The starting design is a 67-residue helical minibinder that rests its second and third helices against an Hpt domain-containing protein from Desulfobacterales.

Target sequence: MNFKEMGANLGLDEDEFRELVELFIMSVGAEIKKLQQGLTVADAEQVMQCAHAIKGAAGNLGIMDVSDSANTIENQATNKDLTHVAQVVETLKEQFAVVQASVSS

Starting design: MISEIDYFEEIIERLEKHAKTSNAKKILRFAKRKIEKDKKKGDKKSLFTYLKIIEFLFEIVLFSRDF

Modelled complex:
């Protein structure tokens, strides 16, 4: 991730954007856990709502791989098609882990 | 006249009074610090930035129901 360039697109310097990404990680990490709980009990509405929040938060910061995966999950949950959601959730978690590692460098 | 930066500051302060979670409070404090920094510099270019921060708060706070 290029924090300097991504921050500049939002009018933030690198340190300000890095702090915002730290806040994103805390908030989205909690939403991913709620999403997985919903998937475990086949609660498509909970999966949809959590995916929607993740999509919006990631999109607003320009973290588009996370936003795109969340959008896929939201669409699947909206159609009550939870069959493929687990695979996309694993992809989302991998993408999220890359973001976490980027902030730690 | 209330400037756009003063209007956003007022919105942030109202949200802060009702924020219950650590995450919401931290995001709101980030927003307040950015506004204060920009006011000290006299920099007007940050109005787009405030909208994006508020949109980020909106996605985390309102849709997550963890305000």
């Amino acid at each position: 991730m290029n924090f300097k360039e991504m921050g500049a697109n939002l009018g933030l310097d690198e340190d300000e954007f890095r702090e915002l990404v730290e806040l994103f990680i805390m908030s989205v990490g909690a939403e991913i856990k709620k999403l997985q709980q919903g998937l475990t009990v086949a609660d498509a509405e909970q999966v949809m709502q959590c995916a929607h929040a993740i999509k919006g938060a990631a999109g607003n910061l320009g973290i588009m791989d996370v936003s795109d995966s969340a959008n896929t999950i939201e669409n699947q949950a909206t159609n009550k098609d939870l069959t493929h959601v687990a695979q996309v959730v694993e992809t989302l978690k991998e993408q999220f882990a890359v973001v976490q590692a980027s902030v730690s460098s | 006249m209330i400037s756009e930066i003063d209007y956003f500051e007022e919105i942030i302060e109202r949200l802060e009074k009702h924020a219950k979670t650590s995450n919401a409070k931290k995001i709101l404090r980030f927003a307040k610090r950015k506004i204060e920094k920009d006011k000290k510099k006299g920099d007007k270019k940050s109005l787009f930035t405030y909208l994006k921060i508020i949109e980020f708060l909106f996605e985390i706070v309102l849709f997550s129901r963890d305000f």

The binder's Phe30 and Phe56 lie against a largely hydrophobic surface that includes target Leu20 and Leu23, while its Arg33, Lys34 and Lys37 pair with nearby acidic residues. The structures, and whether each change helps or hurts binding, are computed predictions that no measurement has confirmed. Each mutant is built on and compared with the baseline, the best design so far, and all replacements are in the binder.

What does p.Phe56Met + p.Glu59Thr do? In the third helix, Phe56 touches target Leu20, Leu23, Phe24, Ala57 and Leu61, and Glu59 lies against target Gly56 and Ala57. The modelled interface deteriorates, and no reliable binding arrangement emerges. Flexible methionine may fill the hydrophobic patch less well than a ring, though the shorter threonine could also be responsible.

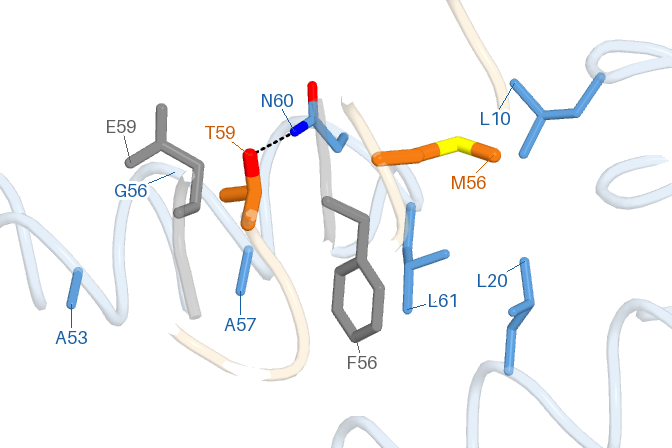
The p.Phe56Met + p.Glu59Thr sites near target Leu20, Gly56, Ala57 and Leu61, with old side chains gray, new ones orange and target residues blue. These views use one predicted model apiece and draw its polar contacts as dashes; only those that persist from model to model count as bonds in the text.

How does p.Lys52Arg + p.Glu59Gln fare, given that Lys52 touches target Leu10 and Glu59 meets target Gly56 and Ala57? Here the modelled interface deteriorates. Arg52 hydrogen-bonds to the backbone of target Asn9, and Gln59 to target Asn60, but binder Phe48 and Thr49 lose their hold on target Leu10. The new polar bonds apparently do not repay that loss.

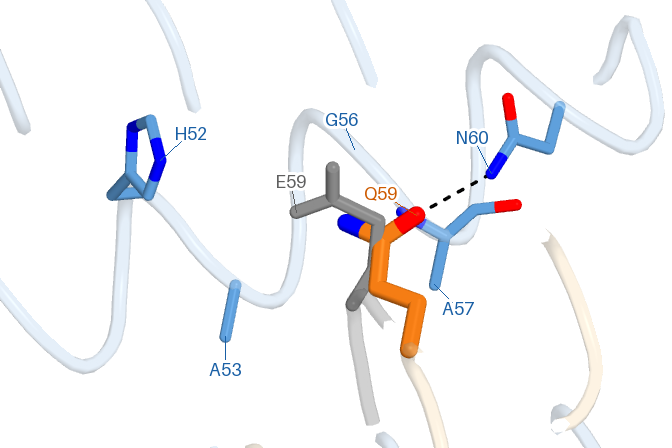
The p.Glu59Gln site with target Gly56, Ala57 and Asn60.

What follows from p.Lys26Ile + p.Glu55Thr? Lys26, in the second helix, leans on target Leu23 and Met26, and Glu55 has a backbone hydrogen bond with target Asn60. The modelled interface deteriorates sharply, leaving the binder's placement uncertain. Both new residues branch at the beta carbon, which helices tend to disfavor, so either might disturb the binding face.

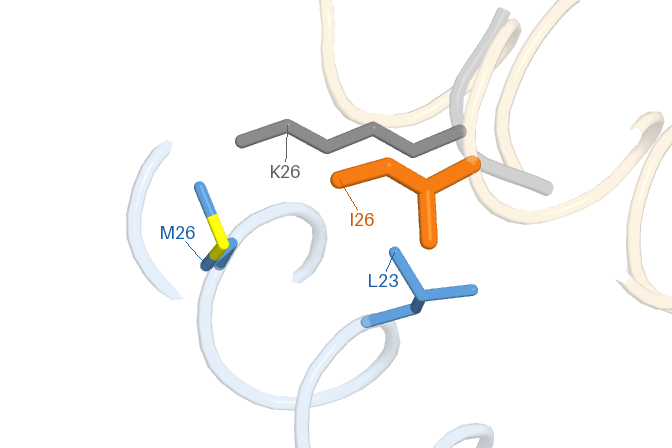
The p.Lys26Ile site with target Leu23 and Met26.

What about p.Asn23Ala + p.Glu55Gly, where Asn23 touches target Met26 and Glu55 is hydrogen-bonded to target Asn60? The modelled interface improves, and this mutant becomes the baseline. Ala23 only grazes target Met26 and Ser27, and Gly55 grazes target Asn60, while binder Ile60 now reaches target Val28 and Glu31. Smaller residues may let the helices settle more comfortably, although neither replacement can be credited alone.

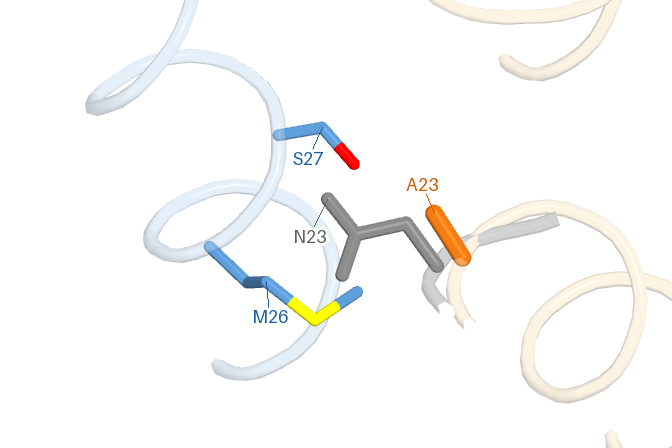
The p.Asn23Ala site with target Met26 and Ser27.

Does p.Ser22Glu + p.Phe67Asn matter, when neither Ser22 in the second helix nor Phe67 at the chain's end consistently touches the target? The modelled interface deteriorates. The new residues make no lasting contact either; binder Ala23 closes on target Met26, and binder Ile60 loses target Val28 and Glu31. Any effect is probably indirect.

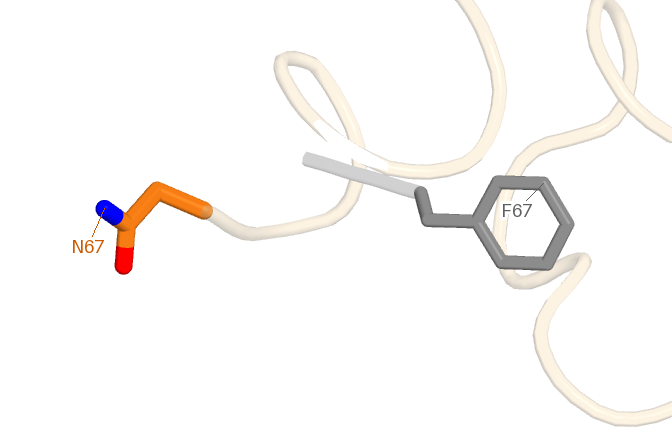
The p.Phe67Asn site, with the old binder laid onto the new pose and no target residue near enough to draw.

What happens with p.Lys52Val + p.Arg65Leu? In this baseline Lys52 touches target Leu10 and Asn60, while Arg65, late in the third helix, has no regular partner on the target. A large deterioration of the modelled interface follows, with no dependable pose. Valine is probably too short to cover lysine's span, but losing Arg65 may matter too.

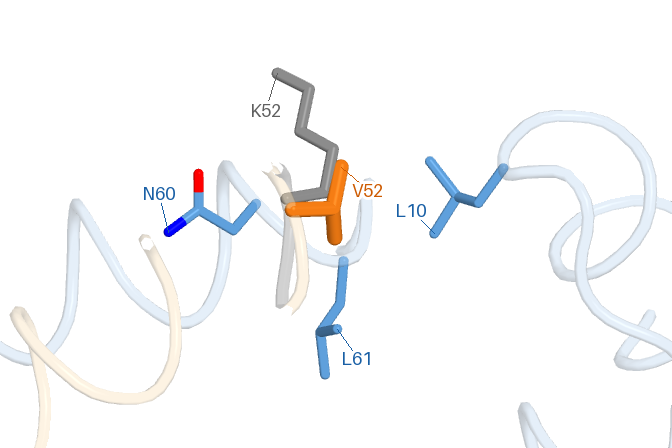
The p.Lys52Val site with target Leu10, Asn60 and Leu61.

How does the complex respond to p.Ala23Leu + p.Phe56Gln? Ala23 brushes target Met26 and Ser27, and Phe56 occupies the patch around target Leu23 and Phe24. The modelled interface deteriorates greatly, and the binder cannot be placed with confidence. A polar amide is likely a poor match for those hydrocarbon side chains, and leucine may add crowding at position 23.

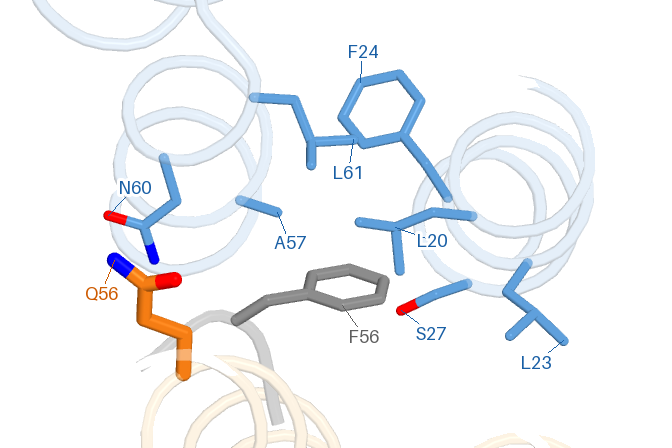
The p.Phe56Gln site with target Leu20, Leu23, Phe24, Ala57 and Leu61.

What is the effect of p.Gly55Asp + p.Arg65Thr, with Gly55 just grazing target Asn60 and Arg65 free of lasting target contacts? The modelled interface deteriorates markedly. Asp55 also just grazes that asparagine, and Thr65 finds no partner. Binder Lys52 gains a hydrogen bond to target Asn60, while binder Ile60 loses target Val28 and Glu31. These modest shifts do not explain so large a decline.

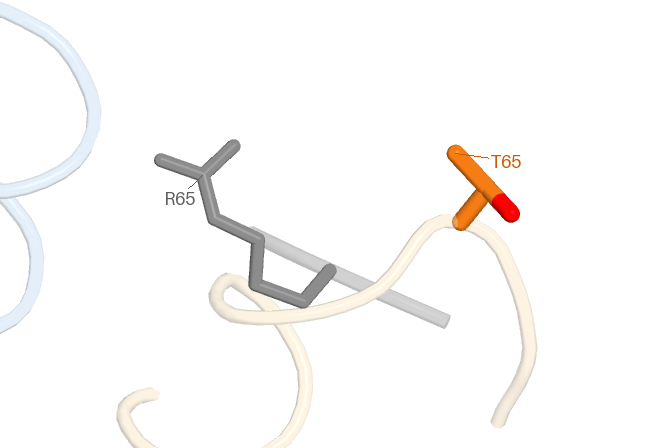
The p.Arg65Thr site, with the old binder laid onto the new pose and no target residue in drawing range.

Where does p.Phe30Asn + p.Lys37His lead? In the second helix, Phe30 touches target Leu12, Glu16, Glu19, Leu20 and Leu23, and Lys37 forms salt bridges with target Asp13 and Glu16. The modelled interface deteriorates severely, with no trustworthy arrangement. Asparagine lacks the ring's broad nonpolar face, and histidine is shorter than lysine and mostly neutral, so both packing and charge pairing probably suffer.

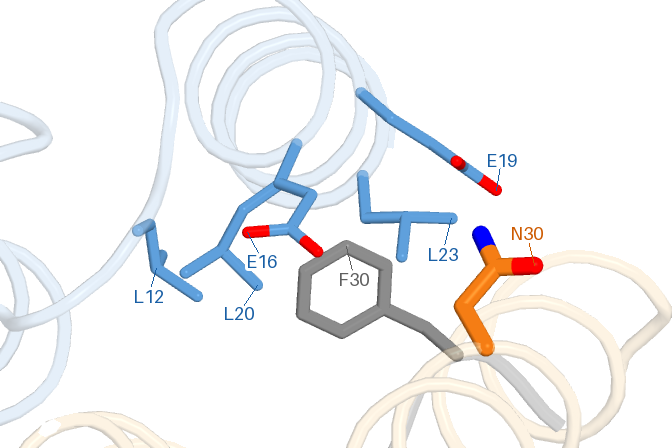
The p.Phe30Asn site with target Leu12, Glu16, Glu19, Leu20 and Leu23, the mutant laid onto the earlier design's pose.

What comes of p.Thr49Leu + p.Arg65Ser? Thr49 hydrogen-bonds to the backbone of target Leu10 and nestles against target Leu10 and Leu12; Arg65 has no consistent contact. The result is a steep deterioration of the modelled interface. Leu49 keeps only the packing against target Leu10, Ser65 engages nothing, and binder Ile60 loses target Val28 and Glu31. Threonine's hydroxyl plausibly suits this exposed backbone, though the second replacement clouds the attribution.

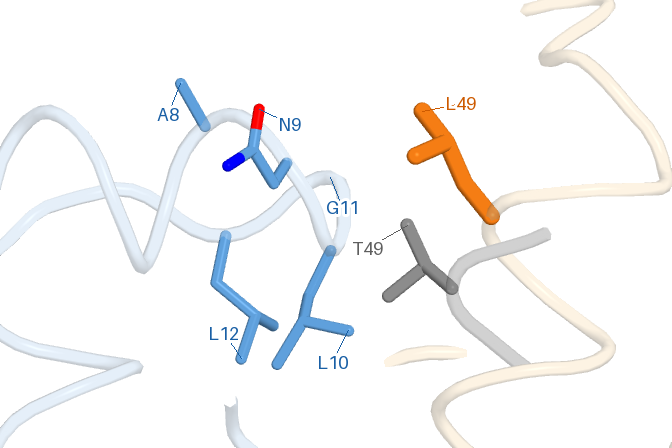
The p.Thr49Leu site with target Asn9, Leu10, Gly11 and Leu12.

How does p.Phe48Val + p.Glu59Lys turn out, given that Phe48 rests on target Leu10 and Glu59 on target Gly56? The modelled interface deteriorates heavily, and the pose becomes uncertain. Valine may fall short of the leucine. The charge reversal could contribute too, although Glu59 has no salt bridge with the target to lose.

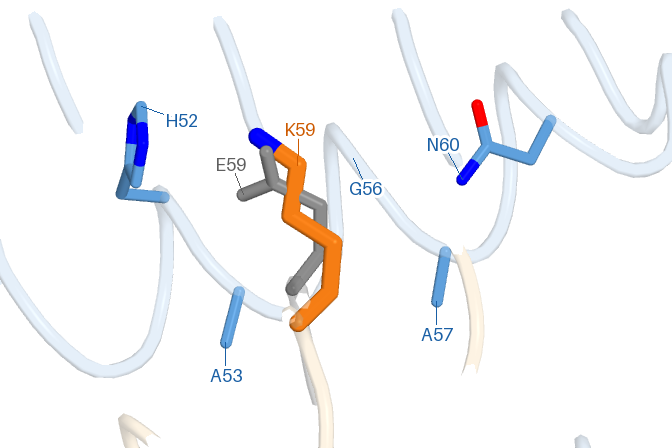
The p.Glu59Lys site with target His52, Gly56, Ala57 and Asn60.

And p.Arg33Ile + p.Leu51Val? Arg33 forms a salt bridge with target Glu19, while Leu51, in the third helix, lightly brushes target Asn60. The modelled interface deteriorates sharply, without a convincing pose. Isoleucine cannot pair with glutamate, which is a likely cause, and valine might also unsettle the binder's own packing.

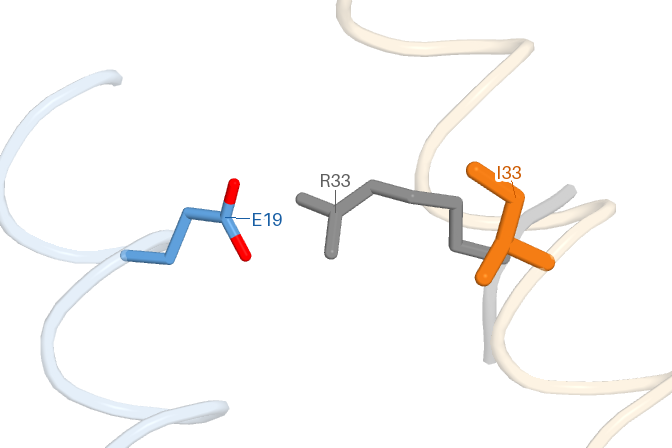
The p.Arg33Ile site with target Glu19.

What does p.Phe30Met + p.Ile60Thr bring? Phe30 spans the surface from target Leu12 to Leu23, and Ile60 touches target Ser27, Val28, Glu31, Ala53 and Ala57. Deterioration of the modelled interface is large, and no secure placement is found. Methionine stays hydrophobic but lacks a flat ring, while threonine keeps the branching but is smaller and more polar. Either could loosen the fit.

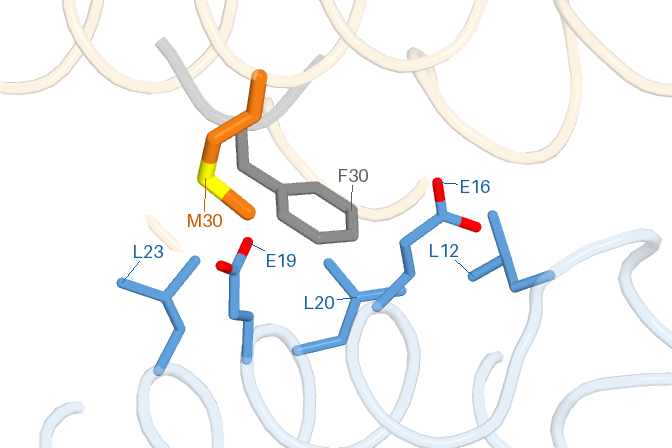
The p.Phe30Met site with target Leu12, Glu16, Glu19, Leu20 and Leu23.

What results from p.Lys37Leu + p.Arg65Gln, where Lys37 pairs with target Asp13 and Glu16 and Arg65 has no regular target partner? The modelled interface deteriorates greatly, again with an unreliable pose. Like histidine, leucine probably leaves those acids without their positive partner. Yet every mutant so far that replaces Arg65 has also declined steeply, so the blame cannot be divided.

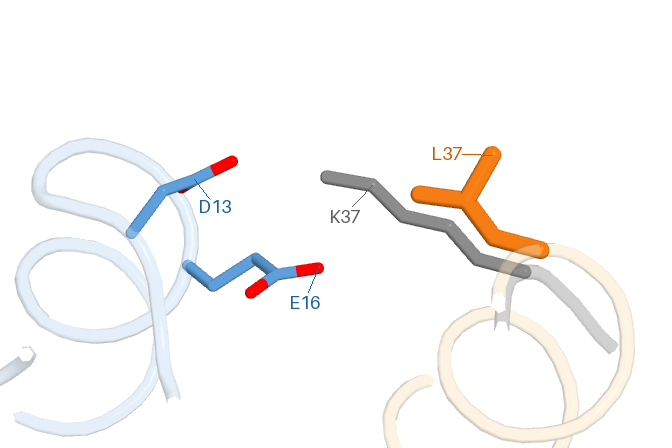
The p.Lys37Leu site with target Asp13 and Glu16.

What should be expected of p.Tyr7Gly + p.Leu62Glu, when neither Tyr7 in the first helix nor Leu62 in the third consistently touches the target? The modelled interface improves, and both replacements pass into the baseline. Neither new residue makes a lasting contact. Binder Glu59 regains target Ala57, while binder Lys26 loses target Met26 and binder Ile60 loses target Val28 and Glu31. The contacts do not explain the gain, but they suggest that Ile60's extra reach is dispensable.

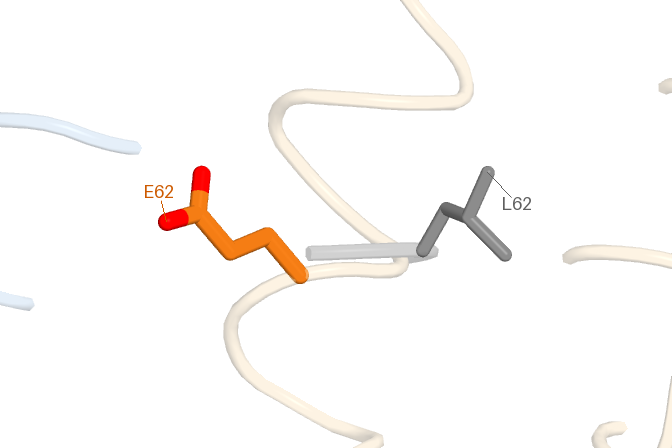
The p.Leu62Glu site, with no target residue close enough to draw.

How does p.Asp66Asn + p.Phe67Asn perform, at two C-terminal positions without stable target contacts? The modelled interface deteriorates markedly. Asn66 skims target Gln49 and Asn67 skims target Lys34, while the distant binder Lys37 loses its salt bridge to target Asp13. That loss may contribute, but how the tail would cause it is unclear.

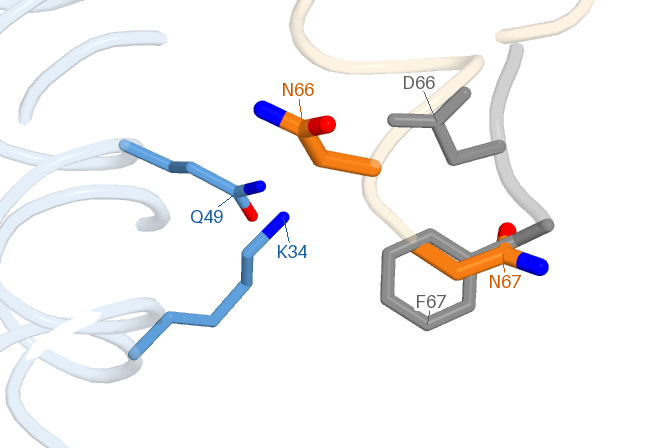
The p.Asp66Asn + p.Phe67Asn sites with target Lys34 and Gln49.

What happens under p.Lys34Ala + p.Phe63Tyr? Binder Lys34 hydrogen-bonds to the backbone of target Gly11, lies against target Leu12 and forms a salt bridge with target Glu16; Phe63 has no persistent contact in this baseline. The modelled interface deteriorates. Neither new residue engages the target, and the binder shifts. Its Phe30 loses target Glu16 and Leu20, and its Arg33 loses target Glu19. In exchange, binder Ala23 and Ile27 meet target Met26, and binder Lys41 pairs with target Asp13. The original lysine probably helps hold the second helix in register.

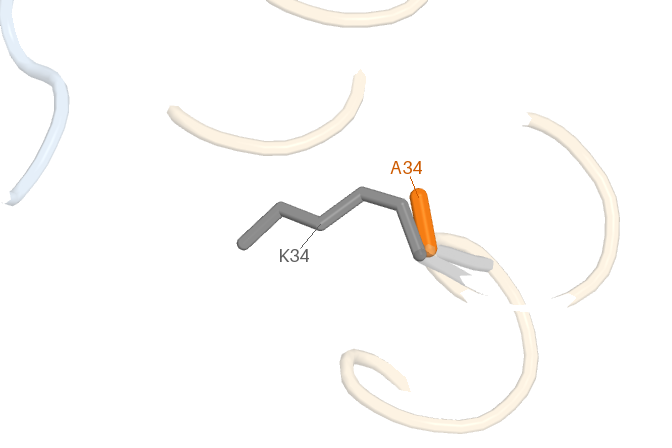
The p.Lys34Ala site, with the old binder laid onto the new pose and no target residue near enough to show.

What does p.Glu36Lys + p.Asp66Asn do, given that neither Glu36 in the second helix nor Asp66 in the third regularly meets the target? The modelled interface deteriorates steeply. Both new residues stay out of steady contact, and binder Phe63 gains target His52 and Ala53, so the contacts offer no explanation. Both mutants carrying p.Asp66Asn decline sharply, which casts suspicion on it without isolating it.

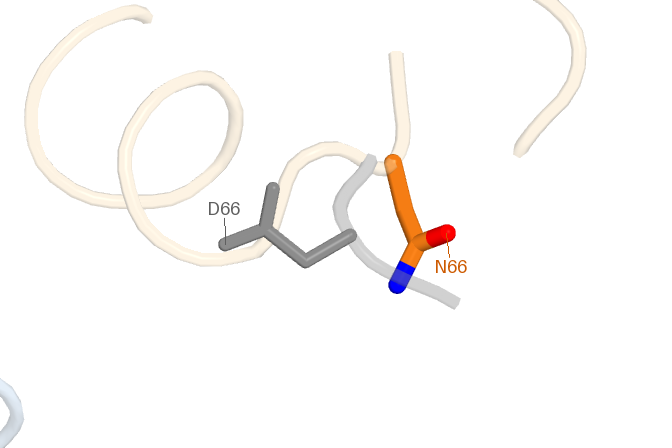
The p.Asp66Asn site, with the old binder laid onto the new pose and no target residue within drawing distance.

The best design overall carries p.Tyr7Gly + p.Asn23Ala + p.Glu55Gly + p.Leu62Glu. Its modelled interface is greatly improved over the start and is predicted with confidence.

Final design: MISEIDGFEEIIERLEKHAKTSAAKKILRFAKRKIEKDKKKGDKKSLFTYLKIIGFLFEIVEFSRDF

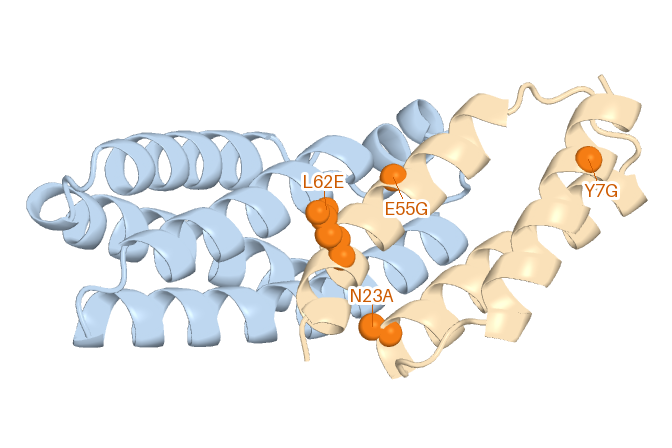
The whole final complex, with the target pale blue, the binder pale orange and side chains that differ from the start as orange spheres.

Since all replacements came in pairs, each positional preference is an inference. The predictions favor aromatic rings at binder positions 30 and 56, covering the target's Leu12, Leu20, Leu23, Phe24 and Leu61, with support from binder Lys26, Ile27 and Ile60. They favor long, positive side chains at binder positions 33, 34 and 37, facing target Asp13, Glu16 and Glu19. Around target Leu10, they favor the binder's bulky Phe48, hydrogen-bonding Thr49 and long Lys52, with binder Glu59 kept against target Gly56 and Ala57. Small residues appear to suit binder positions 23 and 55.

The predictions argue against swapping either central ring for methionine or an amide, removing the positive charges opposite the acidic patch, or loosening the grip on target Leu10. They also favor keeping Gly7 and Glu62 together and leaving the binder's Arg65, Asp66 and Phe67 alone, although none of these steadily touches the target.